Biochemist: What is the target, and where does the binder sit?

Structural biologist: It is an ArsR/SmtB family metalloregulator, a transcription factor from Actinomycetes. The site is a leucine-rich helical surface bordered by loops. All structures and binding outcomes here are computed predictions, not measurements.

Biochemist: The target sequence is MHILARLREGPCAVGDLAEAVGMEASACSHQLRLLRNLGLVTGERHGRSIVYALYDNHVAELLDQALFHVEHLRMGIRDSAAAPAAVAAD

The starting 88-residue minibinder is PSSEDMETLVELAREFRRAESVEEKFEVLRRAIEFMGRLIEKYGMSESARRYYEFAREMLEKYRDELTSDVIRMLFQGILIYISLDLL

Structure prediction before any mutation:
């Protein structure tokens, strides 16, 4: 499971996120810093931990389109109609 | 992916955030699309990432004078998402 895919389901503290994606905590923290620098996630301090989320709804919508296409291909598509990016609706 | 490629990707994201005009954002997007093309050649990427690359390239070429700041940002974010899903 990818970090971005887990964050699509909702905000997550780094420790819970590392466990969910099967990653060592230090490696997960490194990846989250990279994703934050790319502007794909945001982190906010809640007490002693940092809670990460997708940067905004635009990132979430684009991620949905990307994940839908990947899942469709992995499941062995019965027809060739992949869902196009809905960029024109924005 | 190499640390150099990841540093290039982070620098593109930083440049995009700093860009103020539509023209500046467009130029960063153009360079990001070119960079994605190089990543596809170097590492291979999923069919969906390649289709997104083709889509983004077409948008840039065909609709250059019609792209708003919001559309350019969306295309740029899509590039980052597809690269992250395939290579990170």
């Amino acid at each position: 499971m990818h970090i971005l895919a887990r964050l699509r389901e909702g905000p997550c503290a780094v420790g819970d996120l590392a466990e969910a994606v099967g990653m060592e905590a230090s490696a997960c923290s490194h990846q989250l810093r990279l994703l934050r620098n790319l502007g794909l996630v945001t982190g906010e301090r809640h007490g002693r931990s940092i809670v990460y989320a997708l940067y905004d709804n635009h990132v979430a919508e684009l991620l949905d389109q990307a994940l839908f296409h990947v899942e469709h291909l992995r499941m062995g598509i019965r027809d060739s109609a992949a869902a196009p990016a809905a960029v024109a609706a924005d | 992916p190499s640390s150099e490629d990841m540093e290039t990707l982070v620098e593109l994201a930083r440049e995009f955030r700093r860009a103020e005009s539509v023209e500046e954002k467009f130029e960063v997007l153009r360079r990001a699309i070119e960079f994605m093309g190089r990543l596809i050649e170097k590492y291979g990427m999923s069919e969906s990432a390649r289709r997104y690359y083709e889509f983004a390239r077409e948008m840039l070429e065909k609709y250059r004078d019609e792209l708003t700041s919001d559309v350019i940002r969306m295309l740029f974010q899509g590039i980052l998402i597809y690269i992250s899903l395939d290579l990170l």

Is the L88V variant predicted to be the better binder?

Structural biologist: No, predicted comparable. The binder's terminal Leu88 rests against target Leu34. Valine keeps that contact and adds a backbone hydrogen bond to target Gln31, so a shorter hydrophobe seems sufficient. The start remains the working design.

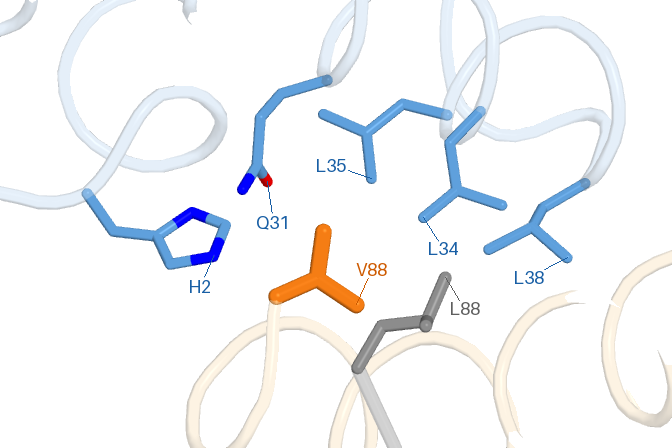
L88V, with the old side chain gray, the new one orange, and target residues including Gln31 and Leu34 blue. These views use one predicted model apiece and draw its polar contacts as dashes; the description keeps to bonds found in a majority of the models.

Biochemist: True or false: V10I with S84F strengthens binding.

Structural biologist: False; predicted binding is essentially unchanged, and neither is kept. In helix 1, position 10 trades target Asn37 for Leu34. In helix 4, Phe84 exchanges a backbone hydrogen bond to target His2 for packing against Leu4, Gln31 and Leu35. As the binder shifts, its Met6 reaches target Leu34 and its Ile81 leaves target Leu63. Gains and losses may cancel.

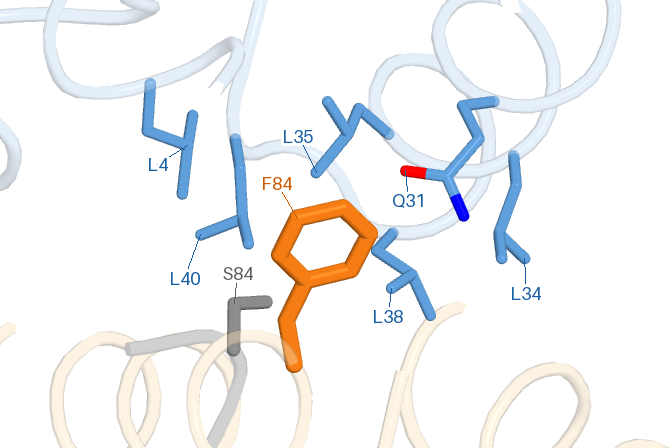
S84F beside target Leu4, Gln31 and Leu35.

Biochemist: Your verdict on L9Q, S48D, R51E and L80F: a help, a hindrance, or neither?

Structural biologist: A predicted hindrance, so they are dropped. Binder Leu9 and Leu80 both meet target Leu38. In the altered pose, polar Gln9 moves to target Leu34, while Phe80 keeps Leu38 but cedes Leu40 to binder Gln77. Binder Val10 loses target Asn37, and the new acids in helix 3 only graze the target. Disturbed leucine packing is a plausible cause, though no edit is isolated.

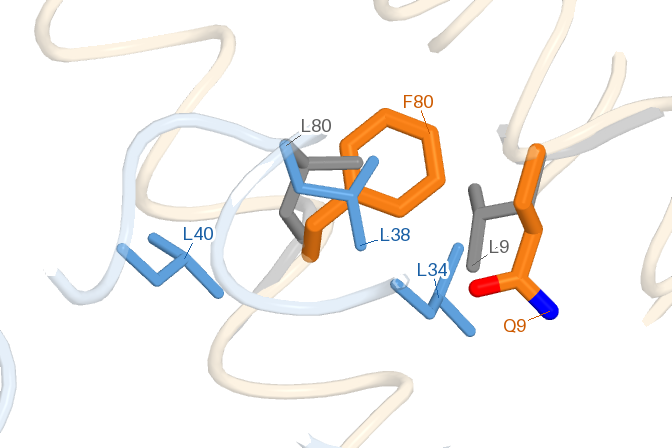
L80F and L9Q near target Leu34, Leu38 and Leu40.

Biochemist: Does the variant with V22R, Q77L, L80A and Y82H hold on more tightly?

Structural biologist: Seemingly not; its modelled grip stays similar. Leu77 packs against target Leu62, which glutamine only brushes, while the small Ala80 keeps target Leu40 but loses Leu38, perhaps an even trade. His82 retains tyrosine's contact with target Ala66, and position 22 stays off the interface. The pose moves, bringing binder Met74 against target His58. The working design stands.

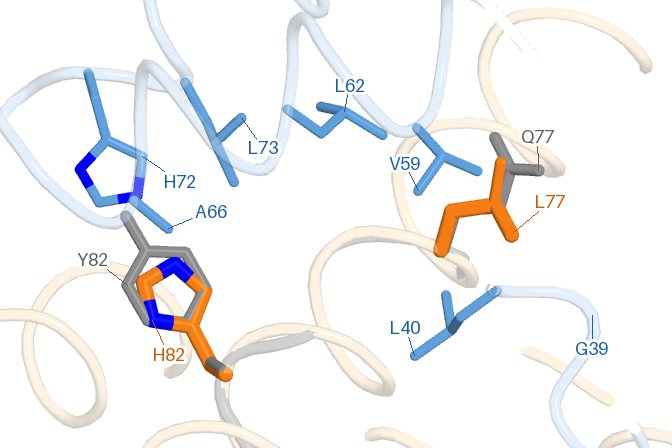
Q77L and Y82H with target Leu40, Leu62 and Ala66.

Biochemist: Is the variant with G78Y and L80Y predicted to bind better?

Structural biologist: No, predicted far worse, and it is discarded. It has no reliable placement, so its contacts are unknown. Binder Gly78 lies close to target Leu62, and binder Leu80 fits against target Leu38 and Leu40. Two bulky rings may overcrowd that face of helix 4.

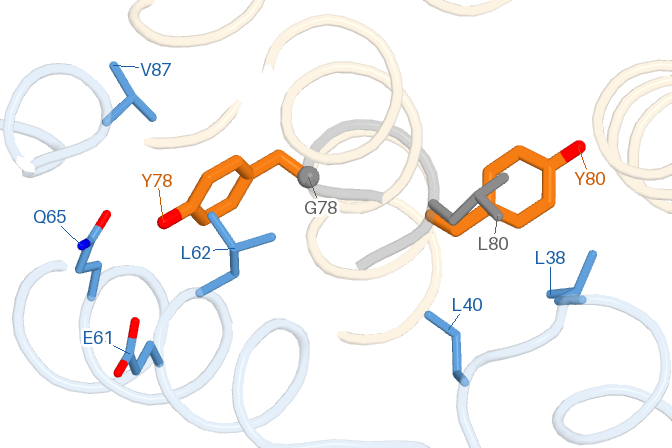
G78Y and L80Y with target Leu38, Leu40 and Leu62.

Biochemist: True or false: S48H, R51N, M74V and S84D together strengthen binding.

Structural biologist: False; predicted binding gets much weaker, and none is kept. The new pose is uncertain. In the working design, positions 48 and 51 hardly engage, Met74 meets target Leu62, and Ser84 bonds to target His2. Aspartate at 84 might put a charge beside target leucines, and valine favors helices less than methionine, but these are inferences.

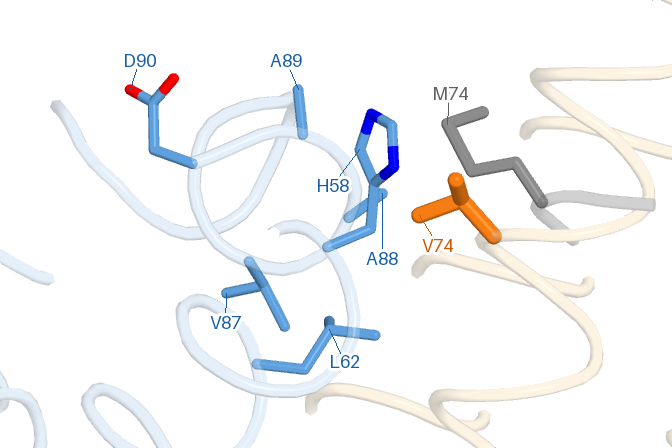
M74V near target His58 and Leu62.

Biochemist: Are A13L, F55E, Q77S and L88Y a help, a hindrance, or neither?

Structural biologist: A large predicted hindrance, also discarded. Binder Ala13, Phe55 and Leu88 make nonpolar contacts with target Leu38, Val87 and Leu34 respectively, while binder Gln77 skims the site. Enlarging two of those side chains and charging another could spoil the fit, but there is no trustworthy pose to check.

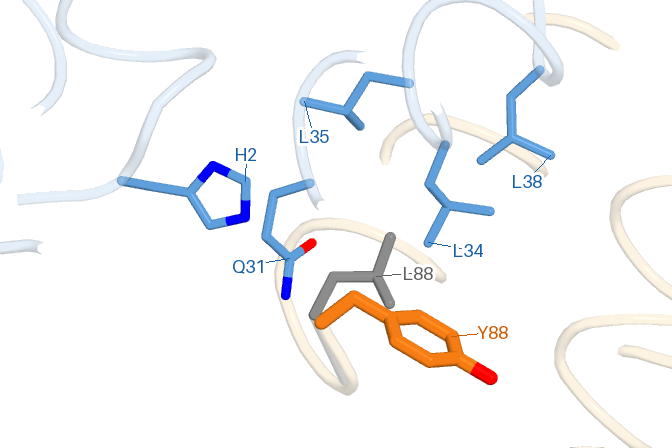
L88Y near target Gln31, Leu34 and Leu38.

Biochemist: Does the F55Y variant hold on more tightly?

Structural biologist: Seemingly yes, by prediction, and it becomes the working design. This helix 3 ring changes partners, from target Val87 to Ile77. Tyrosine preserves aromatic packing while adding a hydroxyl, which may suit a partly exposed edge of the interface.

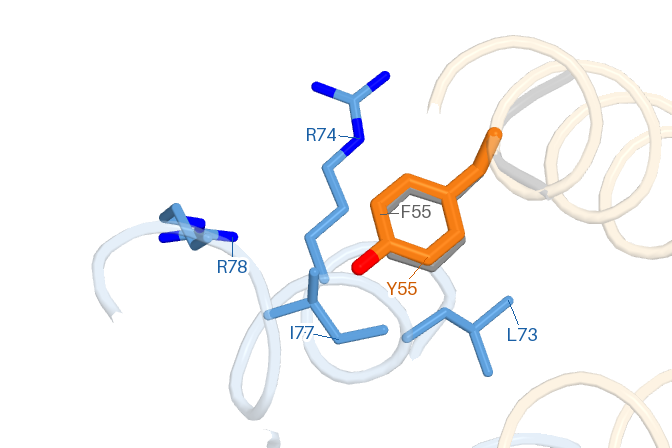
F55Y beside target Ile77 and Arg78.

Biochemist: Is M74R predicted to give the better binder?

Structural biologist: Yes, predicted better, and it carries forward. In the working design, Met74 lies against target Leu62, Ala83 and Ala86. After a shift in pose, arginine only brushes target His58 and Leu62. That reduced contact doesn't explain the gain.

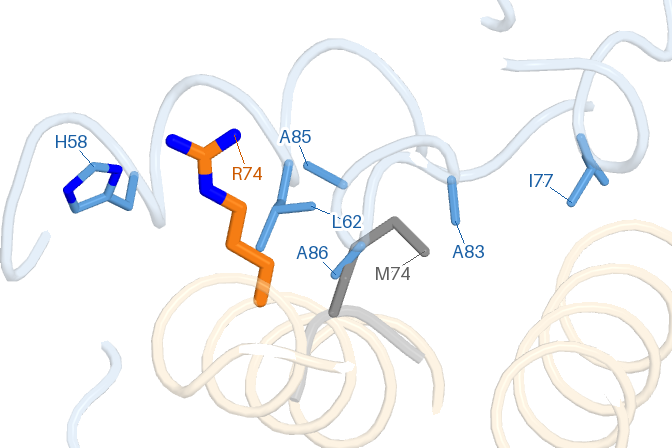
M74R with target His58, Leu62, Ala83 and Ala86.

Biochemist: True or false: R73T strengthens binding.

Structural biologist: False; predicted binding gets weaker, so binder Arg73 stays. Its long side chain reaches from helix 4 to target His58, whereas threonine finds no lasting partner. The short, branched replacement probably cannot span the gap.

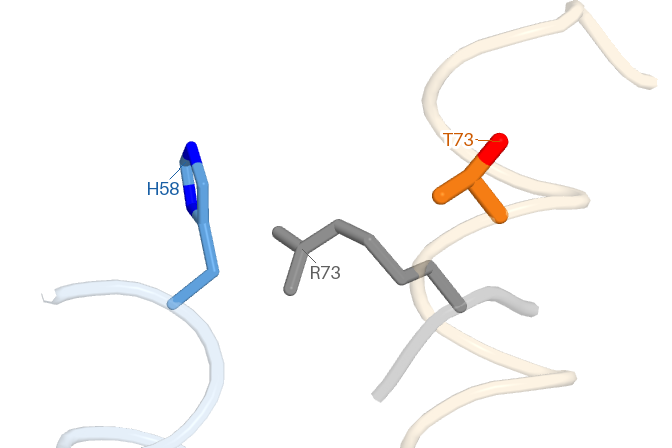
R73T near target His58.

Biochemist: What is your verdict on R14K with A49S?

Structural biologist: A predicted help, and both join the working design. Lys14 in helix 1 gives up arginine's faint touch on target Asn37, and position 49 in helix 3 has no steady partner before or after. Binder Val71 gains contact with target Val87, so the benefit may be indirect.

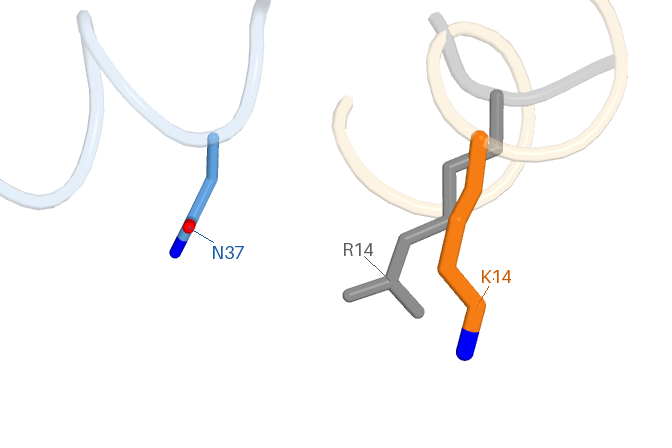
R14K near target Asn37.

Biochemist: Does the variant with S3G, Y52W, M59Q and V71D grip more tightly?

Structural biologist: Seemingly yes; predicted binding improves, and all four are kept. Binder Tyr52 has no stable contact, but tryptophan reaches from helix 3 to target Leu62 and Pro84. The pose adjusts, and binder Arg74 settles against Leu62 too. Position 59 goes from grazing target Val87 to grazing Arg78, Asp71 loses valine's contact with target Val87, and position 3 stays unengaged. The larger ring covering nonpolar surface is an attractive explanation, but the credit belongs to the set.

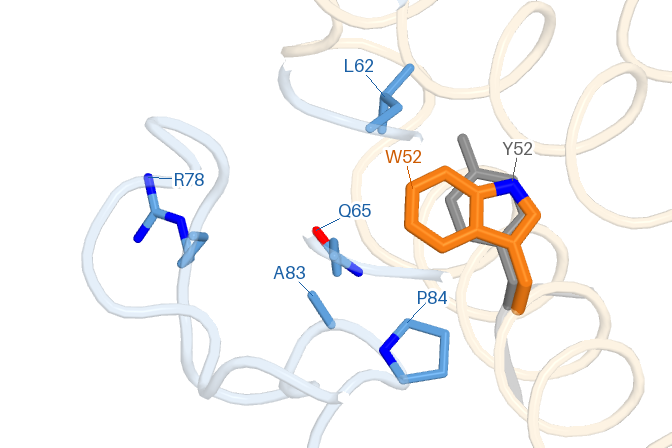
Y52W with target Leu62 and Pro84.

Biochemist: Is the E66D variant predicted to be better?

Structural biologist: No, predicted comparable, so binder Glu66 remains. From helix 3 it only just reaches target Arg78, and the shorter aspartate loses that touch. Despite the opposite charges, the pairing apparently contributes little.

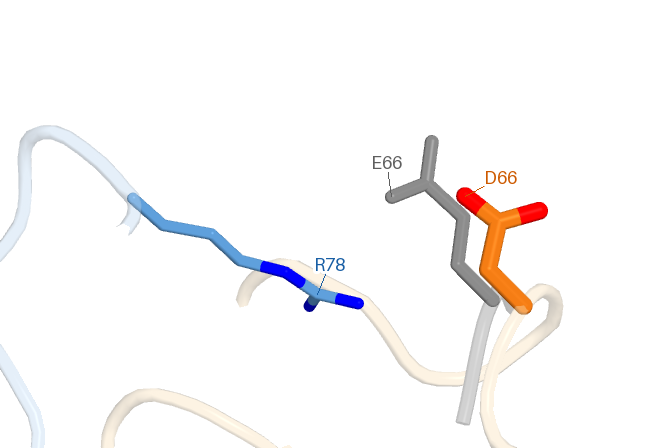
E66D near target Arg78.

Biochemist: True or false: Y63V, R73E, Y82A and S84A strengthen binding.

Structural biologist: False; predicted binding gets much weaker, and the set is dropped. Binder positions 63, 73 and 82 lose target Arg78, His58 and Ala66 respectively. The pose changes, and binder Arg74 comes off target Leu62. Ala84 keeps the backbone hydrogen bond to target His2, which needs no serine hydroxyl. The combined loss of packing is the likelier cause.

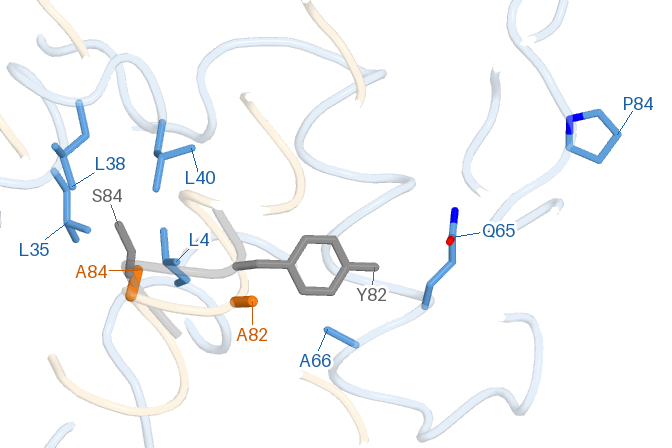
S84A and Y82A with target Leu4, Leu35 and Ala66.

Biochemist: Help, hindrance, or neither: V10T, D71M, R73Y and L88T?

Structural biologist: A large predicted hindrance, so none stays. Tyr73 keeps target His58 and adds a hydrogen bond to Asp56, while Thr88 swaps packing on target Leu34 for a bond to His2. Thr10 barely reaches valine's partners, target Asn37 and Leu38. Binder Arg74 loses target Leu62, and position 71 remains unengaged. The new hydrogen bonds apparently cannot repay the lost packing.

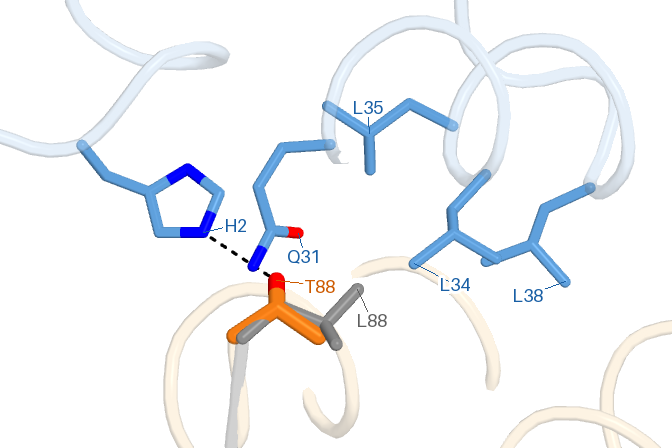
L88T beside target His2 and Leu34.

Biochemist: Does the variant with E58D and Q77L hold on more tightly?

Structural biologist: Seemingly not; its computed grip stays similar, and the working design stands. Leu77 turns glutamine's light touches into packing against target His58, Val59 and Leu62. However, binder Arg73 loses target His58 and binder Leu88 loses target Leu34, possibly offsetting that. Binder position 58 has no steady contact either way.

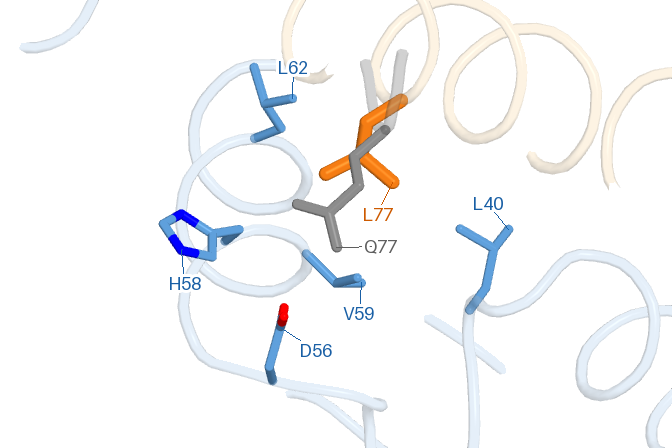
Q77L with target His58, Val59 and Leu62.

Biochemist: Which design is best overall?

Structural biologist: The one carrying S3G, R14K, A49S, Y52W, F55Y, M59Q, V71D and M74R. It is predicted to bind far better than the start, with a confidently modelled interface. Its sequence is PSGEDMETLVELAKEFRRAESVEEKFEVLRRAIEFMGRLIEKYGMSESSRRWYEYAREQLEKYRDELTSDDIRRLFQGILIYISLDLL

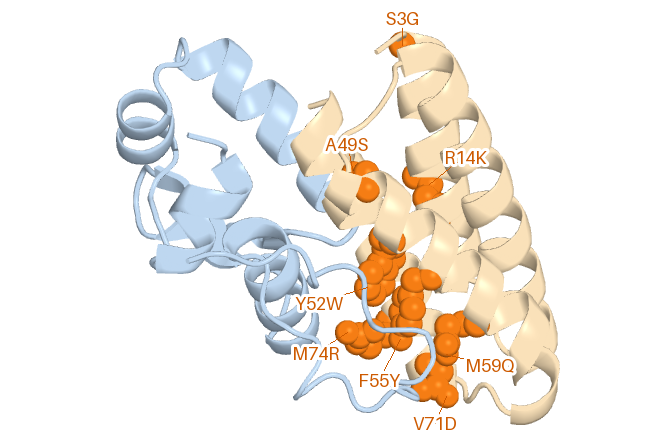
The final complex, with the target pale blue, the binder pale orange, and side chains that differ from the start as orange spheres.

Biochemist: What does this target want from a binder?

Structural biologist: The predictions favor a hydrophobic face on helix 4. Binder Leu80, Ile81 and Leu85 cover target Leu4, Leu38, Leu40, Val59, Leu62, Leu63 and Leu67, while binder Tyr82 meets target Ala66. Nonpolar side chains at binder positions 6, 9, 10, 13 and 88 cover target Leu34 and Leu38.

Around that core, they favor aromatics on helix 3: Trp52 against target Leu62 and Pro84, Tyr55 now against target Ala82 and Ala83, and Tyr63 against target Arg78. Arginine suits binder position 73, beside target His58, and position 74, which ends up against target Leu62 and hydrogen-bonded to Gln65. Binder Arg17 and Ser84 add hydrogen bonds involving backbone, to target Asn37 and His2 respectively. Single edits support Tyr55, Arg73 and Arg74; the other preferences rest on contacts and grouped edits.

The predictions disfavor threonine at 73 and, less certainly, paired bulky rings at 78 and 80, stripping the rings from 63 and 82, or making the leucine-facing positions polar. An added contact tends to bring no predicted gain when existing packing is lost along with it.